Client: The target is (+)-lariciresinol reductase: MGDALEPGRITFDDKMVVRKAIGEANIPFTYVVANCFACYFLAGLCQLFQFLPARDSVVFLGDANQKAIFVDEDDIATYTIKTIDDPTTLNKTLHLRPPKNILSQKEVVQTWEKLIGKELQKSTLSKEDFLASMKEYGYEDQVGLGHYYNVCYEGCLANFEIGEDEEEASKLYPEVNYTTAEDYLKRYV

The starting nanobody, numbered sequentially along its chain, is: EVKLVESGGGLVQPGGSLRLSCAASGSKERIKEMGWYRQTPGKQRDLVADINLLGLTDYGDSVKGRFTISRDNTKNTVYLQMNSLKPEDTAVYYCYGHLGILSFYWGQGTQVTVSS

In silico complex, binder last:
Amino acid sequence: MGDALEPGRITFDDKMVVRKAIGEANIPFTYVVANCFACYFLAGLCQLFQFLPARDSVVFLGDANQKAIFVDEDDIATYTIKTIDDPTTLNKTLHLRPPKNILSQKEVVQTWEKLIGKELQKSTLSKEDFLASMKEYGYEDQVGLGHYYNVCYEGCLANFEIGEDEEEASKLYPEVNYTTAEDYLKRYV
Amino acid sequence: EVKLVESGGGLVQPGGSLRLSCAASGSKERIKEMGWYRQTPGKQRDLVADINLLGLTDYGDSVKGRFTISRDNTKNTVYLQMNSLKPEDTAVYYCYGHLGILSFYWGQGTQVTVSS
């Protein structure tokens, strides 16, 4: 019963695309960088081990204000295909940062509450309690928990500047109508 | 292959109680999220109760306060204690589970009938 795609599986697939582009020395390349959550994290309202949005209560990770970037896996594929013959991406790095999907957990929850017409009860999981709970999980789960920690408590993904040899995909391809966080969450109402 | 097997359904009078069980087999890993949906003929499945590995629970509005979900992570088993049952609780109750985003499994369902 093979391994299912875990919350970090789309990140793994993104690395494989980048790795294939790098693996040929002296071959023109485009790196596609998706330092982001897949949109299925939205379904769980950014909560651990949650794949369906809660209708009653939610656990905030810390103050829930750290921004994350959410990209639908179909949009990752669309942007990747767009780069194949695009000279503006030759030997460049392409970042996937759709502007409407740069959201904190608090903003994700607010969007969900608006869609269902109900405020959830909130509680907080402190940084200390999060780190303490990591010891209770196996290695595979600890890798995913570490990613959650870096994004949700340290804000690592949202602090990245785009350099001179780098582009942002939604800006380069405005014709792509990417899935917004709200569009994704509407599937669950 | 992961399989979910429900048990505990049946006929009960209004005001009565039932306890449903759902056992998962065929998985080495603990199932990350488990729960119950129910369906009456001609309608969409409705969320009844949900529980994840951290013990966070979620309930449908119509059952909140009457139903309690719990789990035994060592057995990959989820339970639904249903109290103060009403005729409108009559439905097929389906267990579900997630190992990950694409590893979603349904049970075959168990009938709960609440009538005099």

Consultant: Every structure and binding outcome here is predicted rather than measured.

Client: What do N52D and L53P do in the binder's CDR2?

Consultant: Both original residues rest against target Phe49, and Asn52 hydrogen-bonds to target Gln50 and the Leu48 backbone. Computed binding drops sharply, so the starting design remains the template, the design we build on. No reliable pose emerges; the new charge or proline's backbone constraint may be responsible.

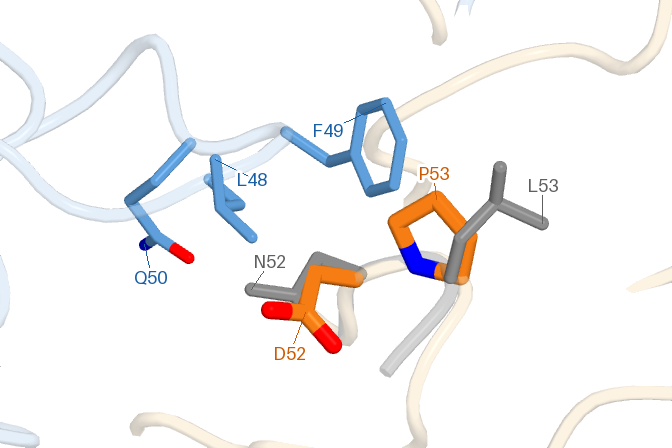
N52D and L53P overlaid on the template's pose, with old side chains gray, new ones orange, and target Leu48, Phe49 and Gln50 blue. Throughout, dashed lines are the polar contacts of just the one model drawn; the text counts only contacts that most of the models share.

Client: How about D50I with G100I?

Consultant: Binder Asp50 grazes target Gln50 and Leu52, while Gly100 in CDR3 grazes target Phe51. This variant ranks far worse and cannot be placed with confidence. Either branched side chain might crowd its surroundings.

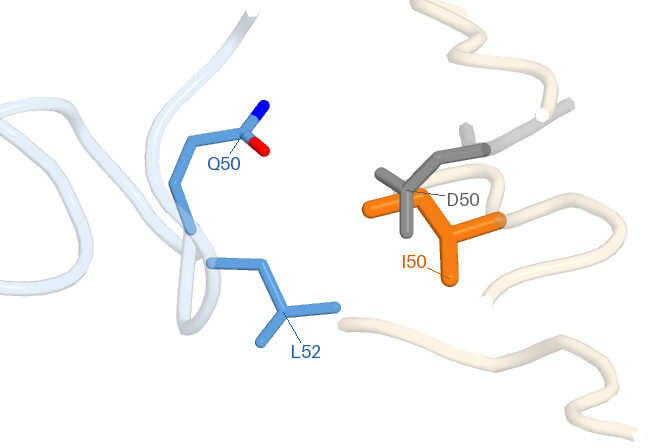
D50I beside target Gln50 and Leu52.

Client: And Y96D?

Consultant: Tyr96, in CDR3, lies against target Leu52. Computed binding goes down steeply, leaving no dependable pose. A short, charged aspartate is probably a poor substitute for a ring covering a hydrophobic leucine.

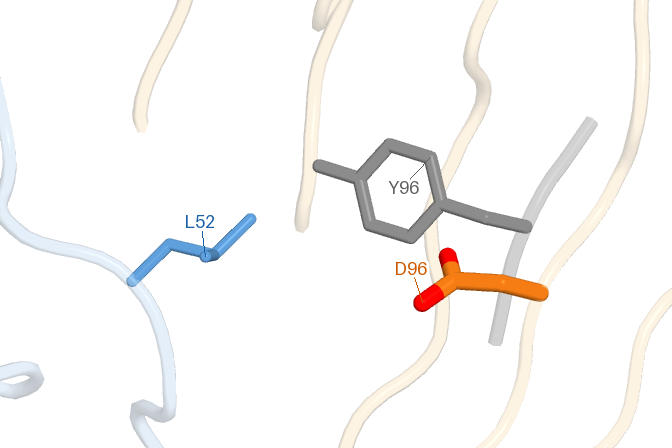
Y96D beside target Leu52.

Client: What happens with G100N and L102Y?

Consultant: In CDR3, Gly100 brushes target Phe51 and Leu102 has no lasting partner. The variant ranks better and becomes the template. Asn100 still only brushes Phe51, but Tyr102 hydrogen-bonds to target Glu73. A hydroxyl reaching a carboxylate could explain the gain, though neither mutation is tested alone.

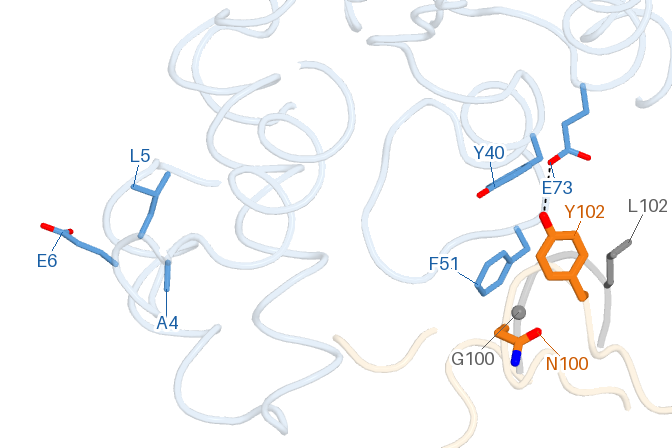
L102Y and G100N with target Tyr40, Phe51 and Glu73.

Client: What does D50T do?

Consultant: In this template, binder Asp50 hydrogen-bonds to target Gln50. Computed binding goes down, so aspartate stays. Thr50 makes no consistent contact, although binder Asn52 gains a bond to the target's Leu48 backbone. Threonine may be too short to reach Gln50.

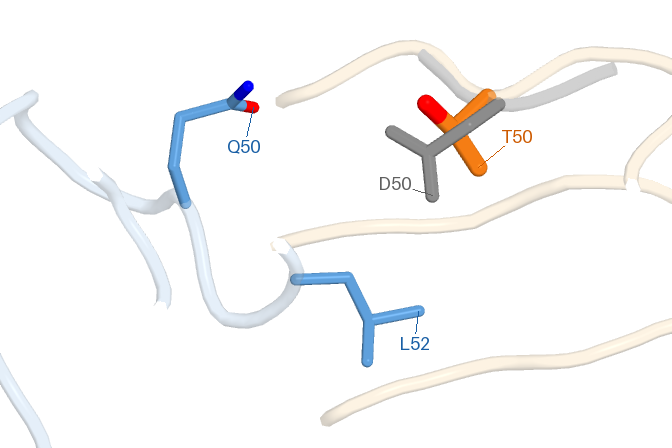
D50T near target Gln50 and Leu52.

Client: And R30H, in CDR1?

Consultant: Arg30 only skims target Glu136 and Tyr137. The ranking is essentially unchanged, and the template is kept. His30 has no stable contact, while binder Asn52 again picks up the target's Leu48 backbone. Position 30 appears peripheral.

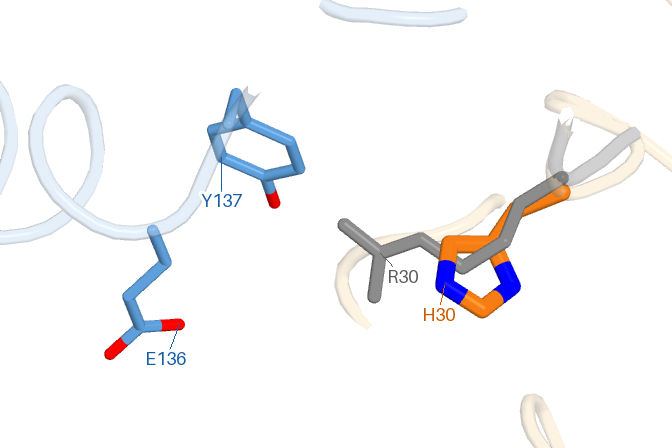
R30H near target Glu136 and Tyr137.

Client: What about R30S, N52W, Y96D and Y102F together?

Consultant: Besides Arg30's light contacts, binder Asn52 meets target Phe49 and Gln50, Tyr96 covers target Leu52, and Tyr102 bonds to target Glu73. The combination ranks far worse, with no trustworthy pose. Y96D was already damaging alone and may suffice here, so the others cannot be judged.

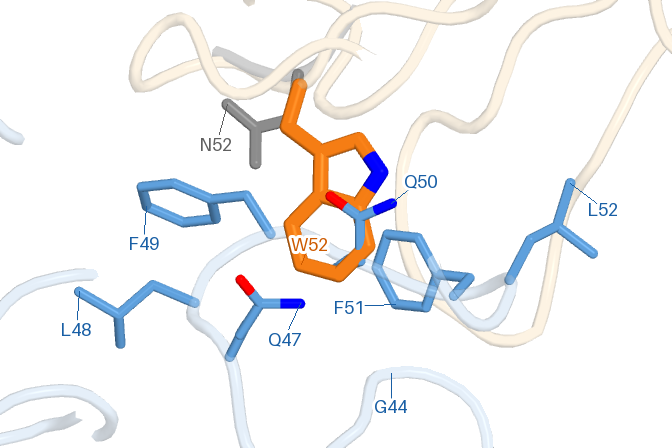
N52W overlaid on the template's pose, near target Leu48, Phe49 and Gln50.

Client: How do N52R, L56W, D58Q and I101Y fare?

Consultant: In CDR2, Asn52 engages target Phe49 and Gln50, and Leu56 touches target Val59. Binder Asp58 lies against target Ala54 and Arg55, bonding to the backbone of Arg55 and Asp56. Ile101 in CDR3 contacts target Tyr40 and Phe51. Computed binding falls a long way, and the pose is uncertain. Every replacement is larger, so crowding is plausible.

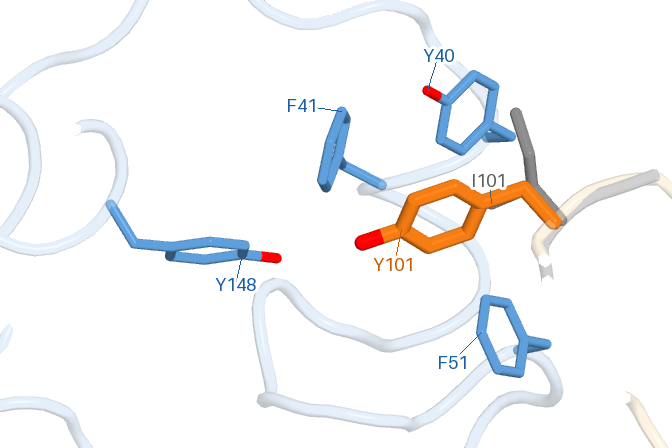
I101Y overlaid on the template's pose, near target Tyr40, Phe41, Phe51 and Tyr148.

Client: And R30Y, E33L, D58I and I101T?

Consultant: Glu33, in CDR1, nestles against target Gln50 and Phe51, hydrogen-bonding to Gln50 and the Phe51 backbone. Binder Arg30, Asp58 and Ile101 have the partners already described. This ranks much worse, and no convincing complex is predicted. Leucine and isoleucine side chains cannot hydrogen-bond as Glu33 and Asp58 do, which may contribute.

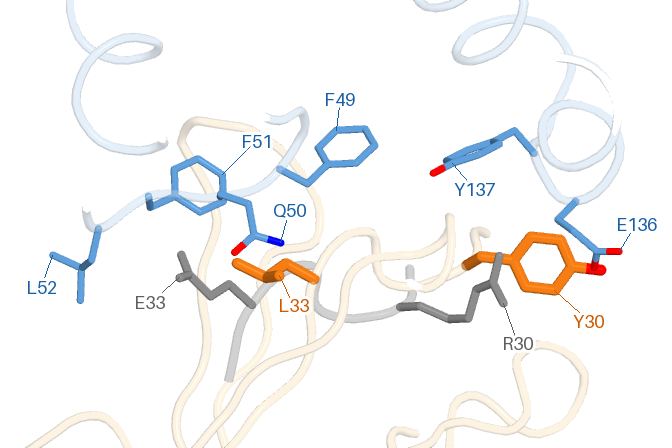
E33L and R30Y with target Gln50, Phe51, Glu136 and Tyr137.

Client: What comes of R30K, N52S, L54T and Y102F?

Consultant: Leu54, in CDR2, sits on target Leu48 and Phe49. Binder Asn52 and Tyr102 bond to target Gln50 and Glu73 respectively, and Arg30 skims the edge. Computed binding is far lower, with no reliable pose to inspect. Smaller residues at 52 and 54 might leave the hydrophobic patch uncovered, and phenylalanine lacks tyrosine's hydroxyl, but these effects cannot be separated.

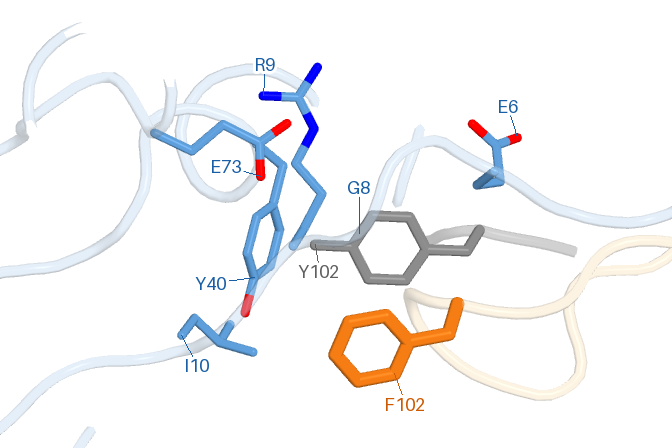
Y102F near target Tyr40 and Glu73.

Client: What about L54H with D58L?

Consultant: Binder Leu54 covers target Leu48 and Phe49, while Asp58 holds the target backbone at Arg55 and Asp56. The pair ranks far worse, and its placement is unresolved. Either mismatch could matter: a polar ring facing hydrophobic residues, or a hydrocarbon facing backbone groups that need hydrogen bonds.

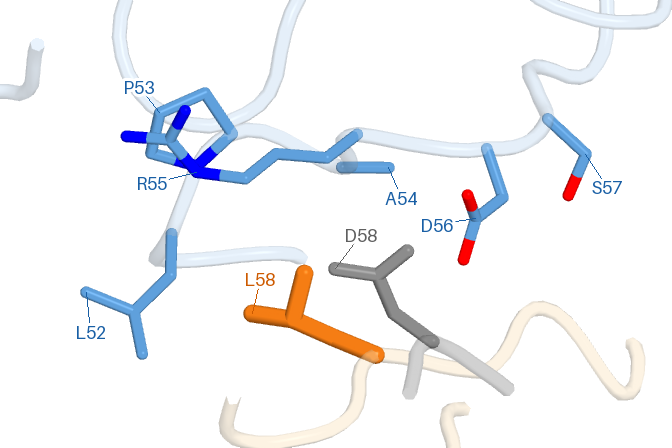
D58L beside target Ala54, Arg55 and Asp56.

Client: And H98F?

Consultant: His98, in CDR3, leans on target Phe51. Computed binding goes up, making this the template. Phe98 contacts both Phe51 and Leu52 of the target, and binder Asn52 gains the bond to the target's Leu48 backbone. A nonpolar ring likely suits this hydrophobic pair better than histidine does.

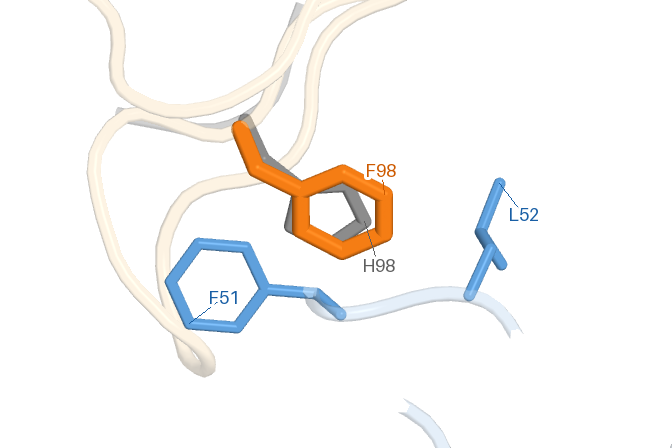
H98F beside target Phe51 and Leu52.

Client: What do E33Q and F104E change?

Consultant: Binder Glu33 now bonds to target Gln50 and the backbone of Phe51 and Leu52; Phe104 in CDR3 has no regular partner. Computed binding holds about level, so neither mutation is kept. Gln33 retains the Gln50 and Phe51 bonds, suggesting the charge is dispensable, and Glu104 stays unengaged.

Elsewhere, binder Tyr37 and Leu47 gain packing against target Leu52 and Arg55, respectively. Binder Asp50 and Asn52 lose their bonds to target Gln50, and Leu54 leaves target Tyr137. These shifts may cancel out.

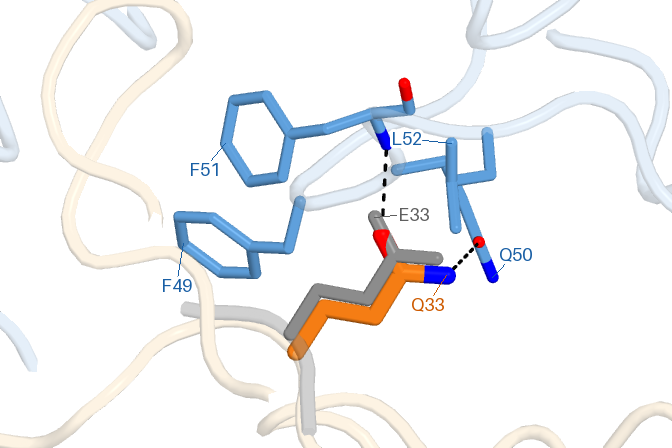
E33Q with target Phe49, Gln50, Phe51 and Leu52.

Client: How about R30K, E33Q, L56Y and I101P?

Consultant: Here binder Arg30 bonds to the target's Glu136 backbone and rests on Tyr137. Glu33 holds target Gln50 through Leu52, Leu56 meets target Val59, and Ile101 meets target Tyr40 and Phe51. The variant ranks better, and all four mutations enter the template.

Lys30 has no lasting contact, Gln33 bonds to Gln50 and the Phe51 backbone, and Tyr56 stays on Val59. Pro101 keeps isoleucine's partners and adds target Cys39, which binder Tyr102 also reaches. Binder Leu47 gains contact with target Arg55. Binder Asp50 and Asn52 lose their bonds to target Gln50, though Asn52 now packs against it. Proline may settle CDR3 against the target helix, but no single mutation can be credited.

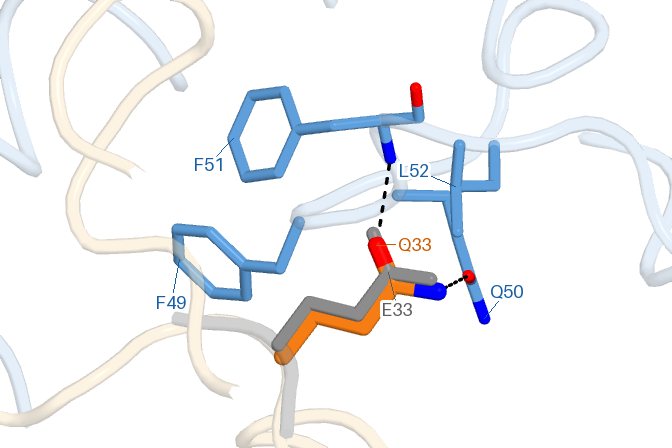
E33Q beside the target stretch from Phe49 to Leu52.

Client: And Y56K with T57R?

Consultant: In CDR2, Tyr56 rests on target Val59, and Thr57 makes a backbone hydrogen bond to target Ser57. The ranking hardly moves, so the template stands. Lys56 still meets Val59 and bonds to the Ser57 backbone, Arg57 only grazes Ser57, and binder Asp58 gains packing against target Asp56. Lysine's long carbon chain probably stands in for the ring, while one hydrogen bond replaces another.

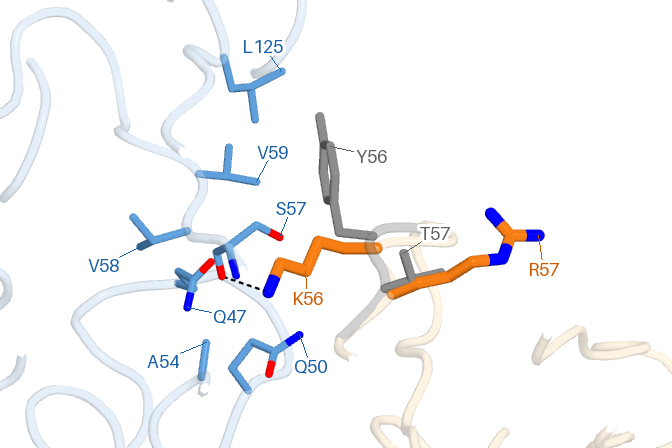
Y56K and T57R near target Ser57 and Val59.

Client: Which design comes out best?

Consultant: The one carrying R30K, E33Q, L56Y, H98F, G100N, I101P and L102Y: EVKLVESGGGLVQPGGSLRLSCAASGSKEKIKQMGWYRQTPGKQRDLVADINLLGYTDYGDSVKGRFTISRDNTKNTVYLQMNSLKPEDTAVYYCYGFLNPYSFYWGQGTQVTVSS

It ranks far better than the start, with moderate confidence in its predicted interface.

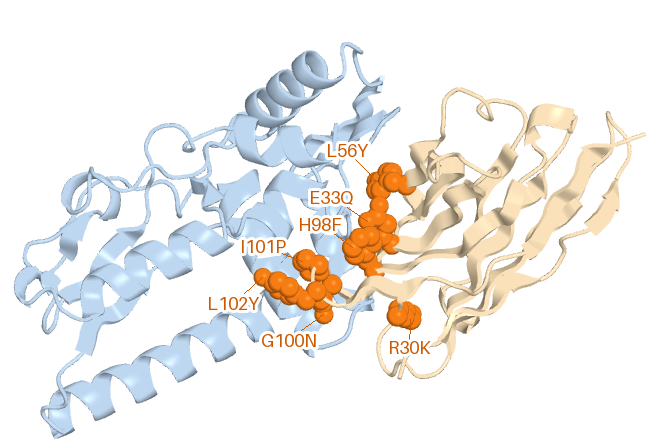
The whole final complex, with the target pale blue, the binder pale orange and side chains that differ from the start as orange spheres.

Client: What does this target want from a binder?

Consultant: The predictions favor hydrophobic cover for the target loop from Leu48 to Leu52: binder leucines at 53 and 54 over Phe49, and aromatic rings at 96 and 98 over Phe51 and Leu52. They also favor polar partners for Gln50 and the nearby target backbone, namely binder glutamine or glutamate at 33, Asn52 and Asp58. Binder Pro101 and Tyr102 cover target Cys39 and Tyr40. Untested salt bridges join binder Lys32, Asp61 and Lys64 to target Asp141, Lys118 and Asp56, respectively.

Binder positions 30 and 56 look tolerant. The predictions argue against aspartate at 96 and threonine at 50. They also discourage replacing Asn52 or Leu54, or putting hydrophobic side chains at 33 or 58, though that evidence comes only from combined mutations.